Nanobody substitutions against a fructose phosphotransferase

Target, protein-N(pi)-phosphohistidine--D-fructose phosphotransferase (possibly a single domain): MNSSLPLNNLEYMMNIVGITACTAGIAHTYIAKEKLIQAALSLGHSIKVETQGSIGVDDKLSPEDIANADIVILATDIGIGGLERFKNKHVVEVPIATVVKSPKSLIQKIQEKMQK

Starting nanobody, numbered sequentially along the chain: QVQLVESGGGLVQPGGSLRLSCAASGFTFTKYIMNWYRQVPGQGLEWVTSITDTGSAAYADSVKGRFTVSRDNPKSTVSLQMNSLKPEDTGVYYCMALRQLNARDDHWGQGTQVTVSS

A model of the two together, with the target as the first chain:
């Protein structure tokens, strides 16, 4: 059965920020970013994802982005810079492989926990 | 004043194609996730696709492989290329702008009719 999002159902939307970082290959970091974004969008959420890699930081999260975030997802297999930015935020740390394999399930579990 | 104006709808035979366009004004386009929704007769509003400010896109299972969303940030437009159209794609297609990381800031267009019929 199809369910449509009610026009006033935005109170269940999460603002998600994420970081992906991996030394296994630049493509692996961007694949994880893309999968996380696609999963979040399909579940009706707003999302922005920063990548950190050998060539630098891409799509860096602003202080405003972080302030607005309901949840921070760290999908990192290496140490990353700027973790102090998330000091007072709800942070979920997962291996990059979890995001690549099961991104929608991950976000659904977070959503269920946050809505309680 | 904020405006989203959809265009490109029409009558097309099954298997045909249409390209919808949505022109945006009155807000900072690059701060918004752009979305397409459709109202199918006798059904609720159905999410079709979303595209982020950087071009990452997601699609409903019913349209994957047939529909492609794109955006032109300098022109403040989002487009939906609809191929291999089926009668069940018939509906009113709405453009929606959702402010990235601010769930209270959304804007809706007035819709454009797509009819797939022989």
């Amino acid at each position: 059965m199809n369910s449509s999002l009610p026009l006033n159902n935005l109170e269940y939307m999460m603002n998600i920020v994420g970081i992906t970082a991996c030394t296994a290959g630049i493509a692996h970091t961007y694949i994880a970013k893309e999968k996380l974004i696609q999963a979040a969008l399909s579940l009706g959420h707003s999302i922005k994802v920063e990548t950190q890699g050998s060539i630098g930081v891409d799509d860096k999260l602003s202080p405003e982005d972080i302030a607005n975030a309901d949840i921070v997802i760290l999908a990192t297999d290496i140490g990353i810079g700027g973790l102090e930015r998330f000091k007072n935020k709800h942070v979920v740390e997962v291996p990059i492989a979890t995001v690549v394999k099961s991104p929608k399930s991950l976000i659904q579990k977070i959503q269920e926990k946050m809505q309680k | 004043q904020v405006q989203l104006v959809e265009s490109g709808g029409g009558l097309v035979q099954p298997g045909g194609s249409l390209r919808l366009s949505c022109a945006a004004s009155g807000f900072t386009f690059t701060k918004y996730i752009m979305n397409w929704y459709r109202q199918v007769p006798g059904q609720g509003l159905e999410w079709v696709t979303s595209i982020t400010d950087t071009g990452s896109a997601a699609y409903a299972d019913s349209v994957k492989g047939r529909f492609t969303v794109s955006r032109d940030n300098p022109k403040s437009t989002v487009s939906l290329q609809m191929n291999s159209l089926k009668p069940e794609d018939t509906g009113v297609y709405y453009c929606m702008a959702l402010r990235q990381l601010n769930a209270r800031d959304d804007h809706w267009g007035q819709g454009t009719q797509v009819t797939v019929s022989s």

Nothing here is measured: all structures and effects on binding are model predictions.

1. Q: In the nanobody, Ile33 (CDR1) rests on target Leu41 and Ser46, and Leu98 (CDR3) on target Met13. What's I33M/L98F likely to do to binding? A: Likely diminish it, so the starting design remains the parent sequence. No reliable binding mode emerges, and neither substitution can be blamed individually.

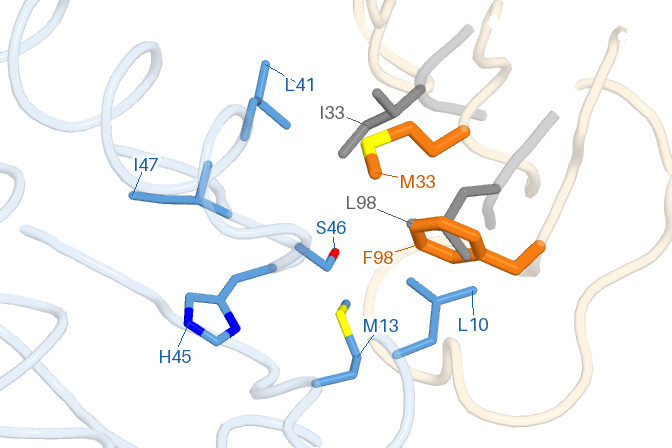
I33M/L98F near target Met13, Leu41 and Ser46, with old side chains gray, new ones orange and target residues blue. In every panel, a dashed line is a polar contact in that particular model; a bond that most other predictions lack is treated as absent in the text.

2. Q: Asn102 in CDR3 grazes target Asn15. Briefly, what is the expected effect of N102D? A: It is expected to diminish binding and is dropped. The complex becomes uncertain; perhaps a negative charge is unwelcome here.

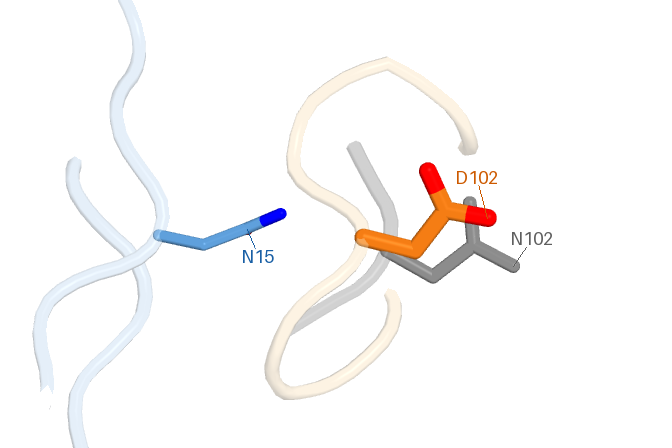
N102D near target Asn15.

3. Q: In CDR3, Leu101 lies against target Asn15, Val17, Ser46, Ile47 and Asp65, with backbone hydrogen bonds to Asn15, Ser46 and Asn68. Asp106 skims target Leu10. Is my colleague right that L101Y/D106E binds more poorly than the parent sequence? A: Yes, by prediction, and the parent stays. No dependable placement is found. Tyrosine may fit leucine's niche badly, though D106E could also contribute.

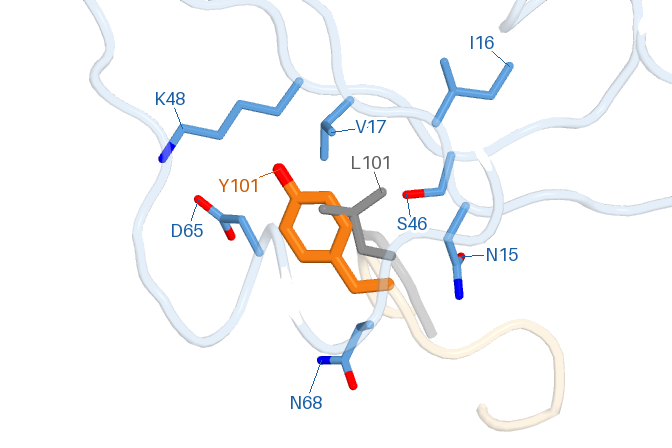
L101Y near target Asn15, Val17, Ser46 and Asp65.

4. Q: Thr30 in CDR1 has no lasting target contact. True or false: T30N and the parent sequence bind about equally? A: False; the variant is predicted to bind better and becomes the parent. Asn30 makes no lasting contact either, but the nanobody shifts. Its Tyr59 gains a backbone hydrogen bond to target Gln38, and Trp47 and Leu98 gain packing, while Thr52 and Ser56 lose their contacts. Any benefit seems indirect.

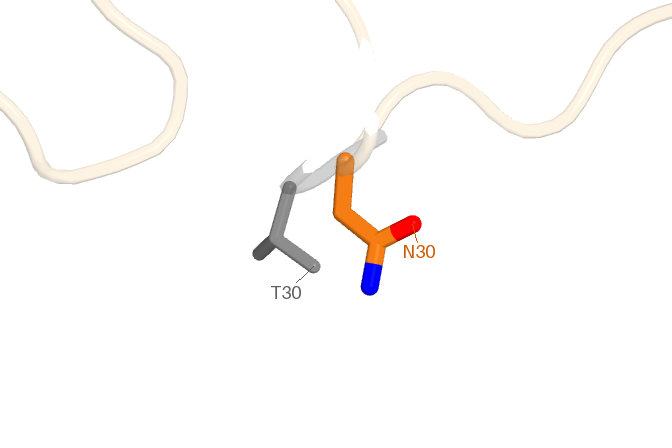
T30N, with no target residue close enough to draw.

5. Q: Arg104 in CDR3 has no consistent partner on the target. What's R104W likely to do to binding? A: Likely diminish it greatly, so arginine stays. The design has no trustworthy binding mode, and the contacts do not explain why.

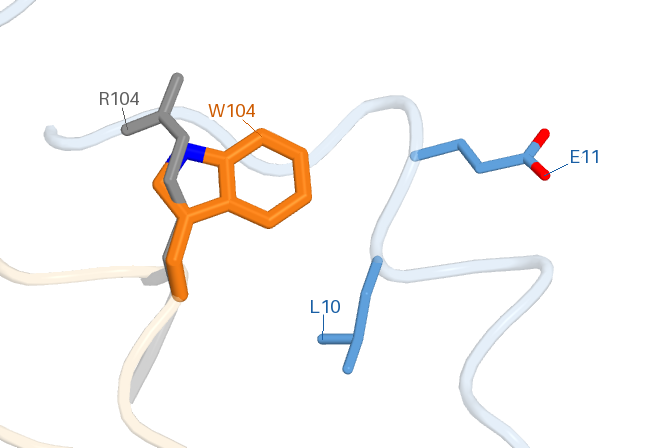
R104W near target Leu10 and Glu11.

6. Q: Ile33 sits on target Leu41 and Ser46, while Ser56 in CDR2 now has no stable contact. What is the expected effect of I33N/S56L? A: It is expected to enhance binding, and both substitutions carry forward. Asn33 only brushes Leu41, but Leu56 settles against target Glu34 and Ile37. The backbone hydrogen bond to target Gln38 passes from Tyr59 to Ala57. Added nonpolar contact at 56 may outweigh the loss at 33, though neither is tested alone.

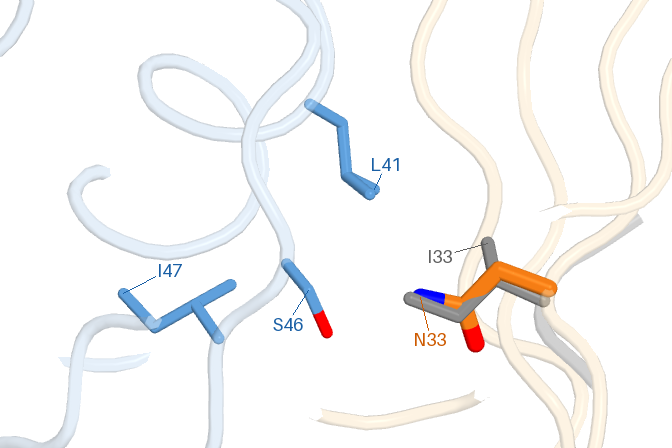
I33N near target Leu41, Ser46 and Ile47.

7. Q: Leu56 contacts target Glu34 and Ile37. Does L56Y bind more poorly than the parent sequence, as my colleague thinks? A: No, it is predicted to bind much more strongly and becomes the parent. Tyr56 lies on Ile37, the Gln38 bond returns to Tyr59, and Gln100 in CDR3 gains a hydrogen bond to target Ser46. A broad ring plausibly covers this stretch of helix better than leucine.

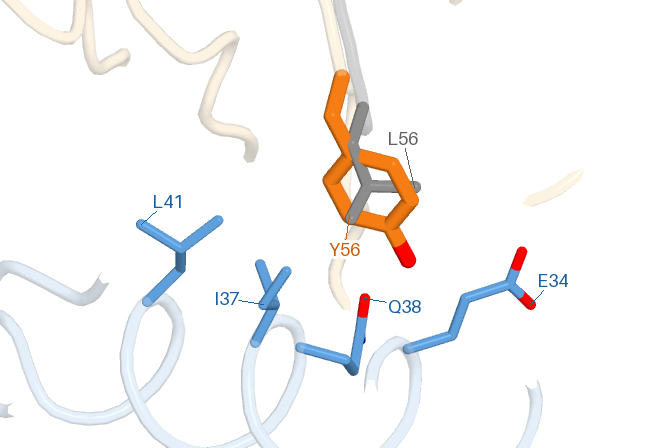
L56Y near target Glu34, Ile37 and Gln38.

8. Q: Thr52 in CDR2 touches target Leu41, and Arg104 has no steady partner. True or false: T52I/R104W and the parent sequence bind about equally? A: False; predicted binding is far worse, and the pair is dropped. Ile52 reaches target Ile37 as well as Leu41, while Trp104 finds no partner. The nanobody shifts, losing hydrogen bonds from Tyr59 to target Gln38 and from Gln100 to target Ser46 and Ile47. The extra packing apparently cannot compensate.

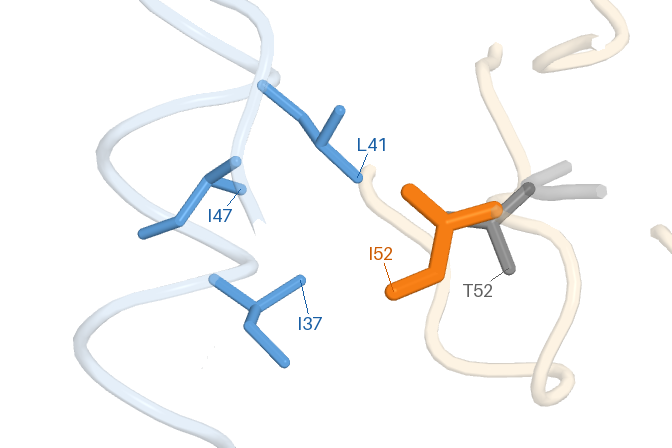
T52I near target Ile37, Leu41 and Ile47.

9. Q: With Arg104 still free of steady contacts, what's R104W alone likely to do in this parent sequence? A: Likely diminish binding sharply, so it is not kept. Trp104 gains no contact, Leu101 loses its backbone hydrogen bond to target Asn15, and Ala103 leaves target Met14. The bulky ring may disturb CDR3.

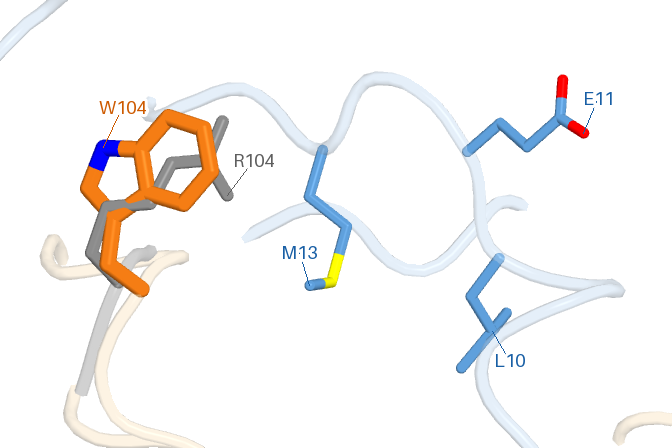
R104W near target Leu10, Glu11 and Met13.

10. Q: Arg104 lacks a regular partner, and Asp106 leans on target Met13. What is the expected effect of R104W/D106P? A: It is expected to diminish binding, and the parent stands. Trp104 takes over the Met13 contact, Pro106 makes none, and framework Trp108 leaves target Leu10. The setback is smaller than with R104W alone, perhaps because proline reshapes the loop to accommodate the ring.

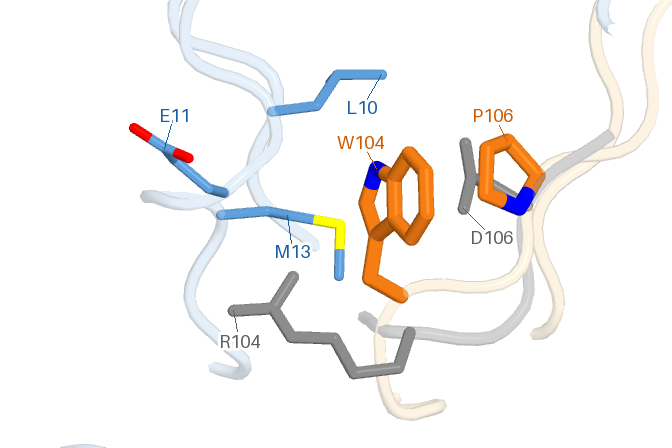
R104W/D106P near target Leu10, Glu11 and Met13.

11. Q: Thr52 rests on target Leu41. Is my colleague right that T52I alone binds more poorly than the parent sequence? A: Yes, far more poorly by prediction, so threonine stays. Ile52 still touches Leu41, but Gln100 loses its hydrogen bond to target Ser46. Threonine's smaller size or its hydroxyl may help seat the nanobody.

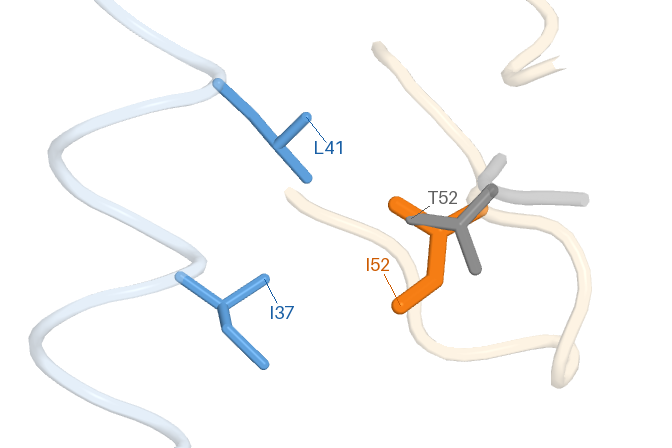
T52I near target Ile37 and Leu41.

12. Q: Tyr56 lies on target Ile37. True or false: Y56F and the parent sequence bind about equally? A: True, as modelled, and tyrosine is retained. Phe56 contacts target Glu34 and Ile37, suggesting that the ring matters and the hydroxyl is dispensable.

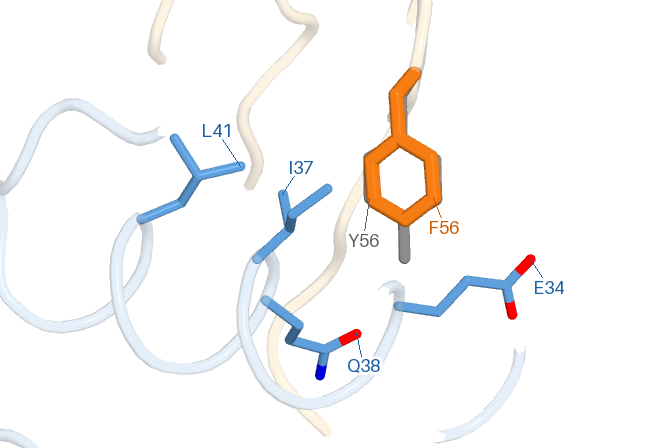
Y56F near target Glu34, Ile37 and Gln38.

13. Q: Ala58 in CDR2 sits against target Gln38. What's A58L likely to do to binding? A: Likely diminish it greatly, so alanine stays. No convincing complex emerges, possibly because leucine has no room so close to the target helix.

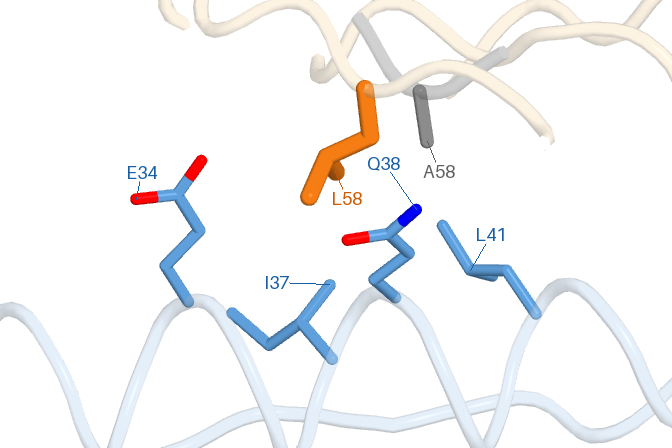
A58L near target Ile37, Gln38 and Leu41.

14. Q: Asn33 grazes target Leu41 and Ser46, and the backbone of Tyr59 in CDR2 hydrogen-bonds to target Gln38. What is the expected effect of N33L/Y59F? A: It is expected to enhance binding and becomes the parent. Leu33 nestles against Leu41, while Phe59 has no lasting contact. The nanobody shifts: Ala57 takes over the Gln38 bond, Tyr56 reaches target Lys33 and Ala58 meets Leu41, though CDR3 gives up some contacts. Pairing two leucines may help, but the credit cannot be divided between the substitutions.

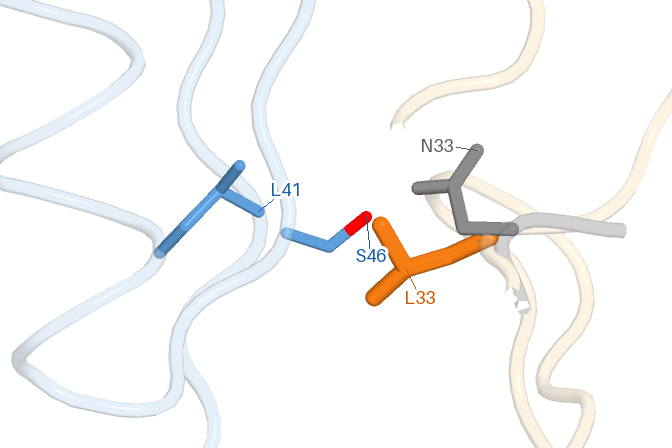
N33L near target Leu41 and Ser46.

15. Q: Leu33 touches target Leu41, and Tyr56 spans target Lys33, Glu34 and Ile37. Does L33N/Y56L bind more poorly than the parent sequence, as my colleague suspects? A: Yes, it is predicted to be much weaker and is discarded. Asn33 only skims Leu41, and Leu56 trades Lys33 for target Gln38. The nanobody moves, and Gln100 loses its hydrogen bond to the backbone of target Ile47. Losing the ring probably contributes, given design 7.

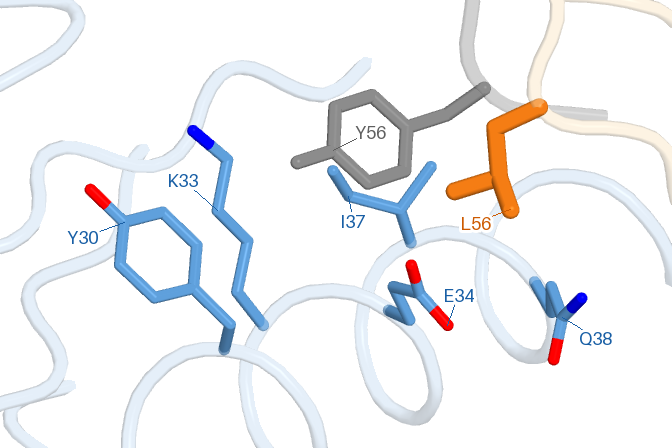
Y56L near target Lys33, Glu34, Ile37 and Gln38.

16. Q: Thr52 contacts target Leu41, and Arg104 now brushes target Leu10. True or false: T52I/R104W and this parent sequence bind about equally? A: False; computed binding is far worse, and the parent stays. Ile52 adds target Ile37, but Trp104 has no stable contact, and hydrogen bonds from Ala57 to target Gln38 and Gln100 to target Ile47 disappear. Both substitutions probably contribute, since each is unfavorable alone in the previous parent.

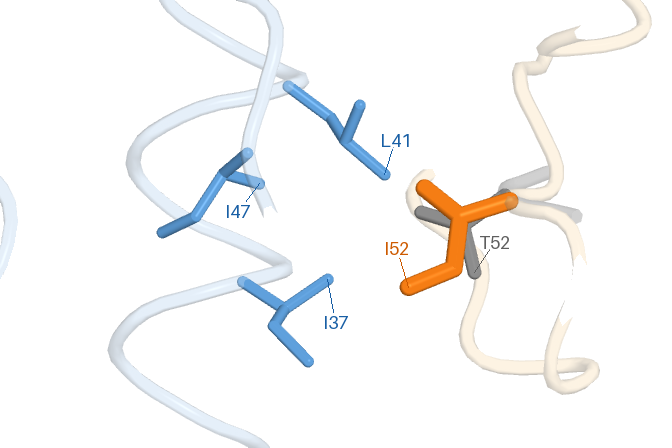
T52I near target Ile37, Leu41 and Ile47.

17. Q: Leu33 rests on target Leu41, and Arg104 skims target Leu10. What's L33N/R104W likely to do to binding? A: Likely diminish it greatly, so neither is kept. Asn33 just reaches target Leu41 and Ser46, and Trp104 grazes target Asn15. The nanobody shifts, regaining CDR3 contacts but losing those of Tyr56 with target Lys33 and Ala57 with target Gln38. R104W could account for the decline by itself.

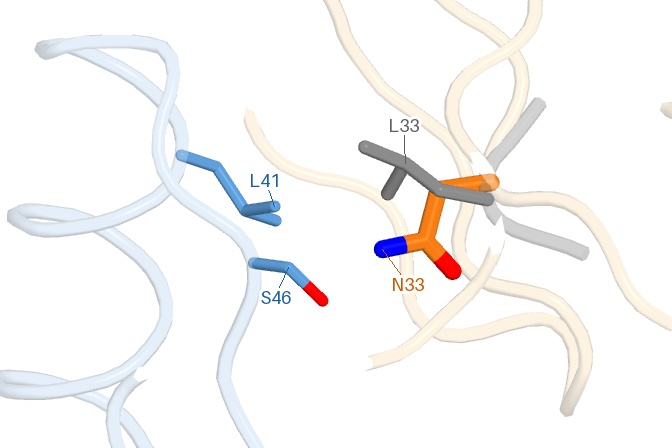
L33N near target Leu41 and Ser46.

18. Q: Leu101 fits among target Asn15, Ser46, Ile47, Lys48 and Asp65, its backbone bonded to Asn15, Ser46 and Asn68. Asp105 in CDR3 brushes target Leu10. What is the expected effect of L101W/D105E? A: It is expected to diminish binding greatly and is dropped. Trp101 keeps most of these neighbors and hydrogen-bonds to Asp65, but the backbone bonds vanish, and Glu105 has no steady contact. The large ring may displace the loop, although D105E could share the blame.

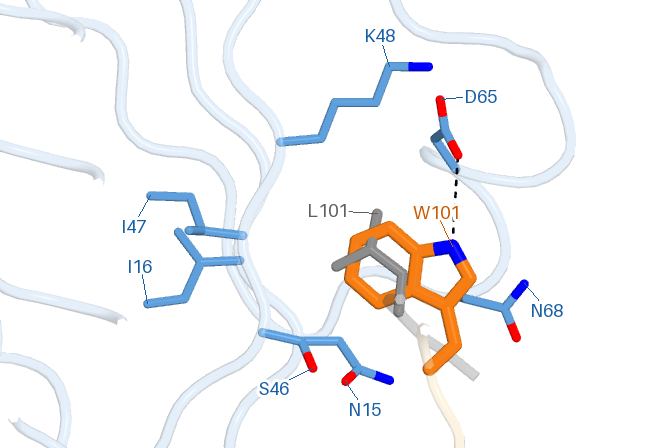
L101W near target Asn15, Ser46, Lys48, Asp65 and Asn68.

The best design overall is design 14, which carries T30N/I33L/S56Y/Y59F relative to the start. It is predicted to bind far better than the starting nanobody, with a confidently modelled interface.

Final sequence: QVQLVESGGGLVQPGGSLRLSCAASGFTFNKYLMNWYRQVPGQGLEWVTSITDTGYAAFADSVKGRFTVSRDNPKSTVSLQMNSLKPEDTGVYYCMALRQLNARDDHWGQGTQVTVSS

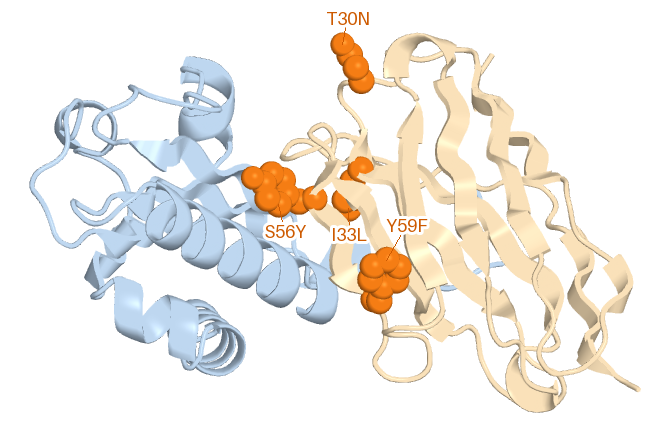
The final complex, with the target pale blue, the nanobody pale orange and side chains that differ from the start as orange spheres.

For this target, the predictions favor a binder that covers the helix face from Lys33 to Ser42. That calls for an aromatic ring, tyrosine or phenylalanine, at binder position 56 over target Ile37. Compact Ser50, Thr52 and Ala58 join Leu33 around target Leu41, and the Ala57 backbone bonds to target Gln38. Asn30 appears to help indirectly, while Leu33 and Phe59 are supported only as a pair.

In CDR3, the predictions favor Gln100 bonded to the backbone of target Ile47, and Leu101 tucked against the target's strands with backbone bonds to Asn15, Ser46 and Asn68. Binder Leu45, Tyr94, Leu98 and Trp108 add hydrophobic contact with the target's N-terminal segment.

The predictions disfavor isoleucine at binder position 52, leucine at 58, aspartate at 102 and tryptophan at 104. Aromatics at 101 and I33M/L98F also fare poorly, though these changes are tested only in pairs. Added bulk appears useful at 56, but elsewhere it often coincides with lost hydrogen bonds or an uncertain complex.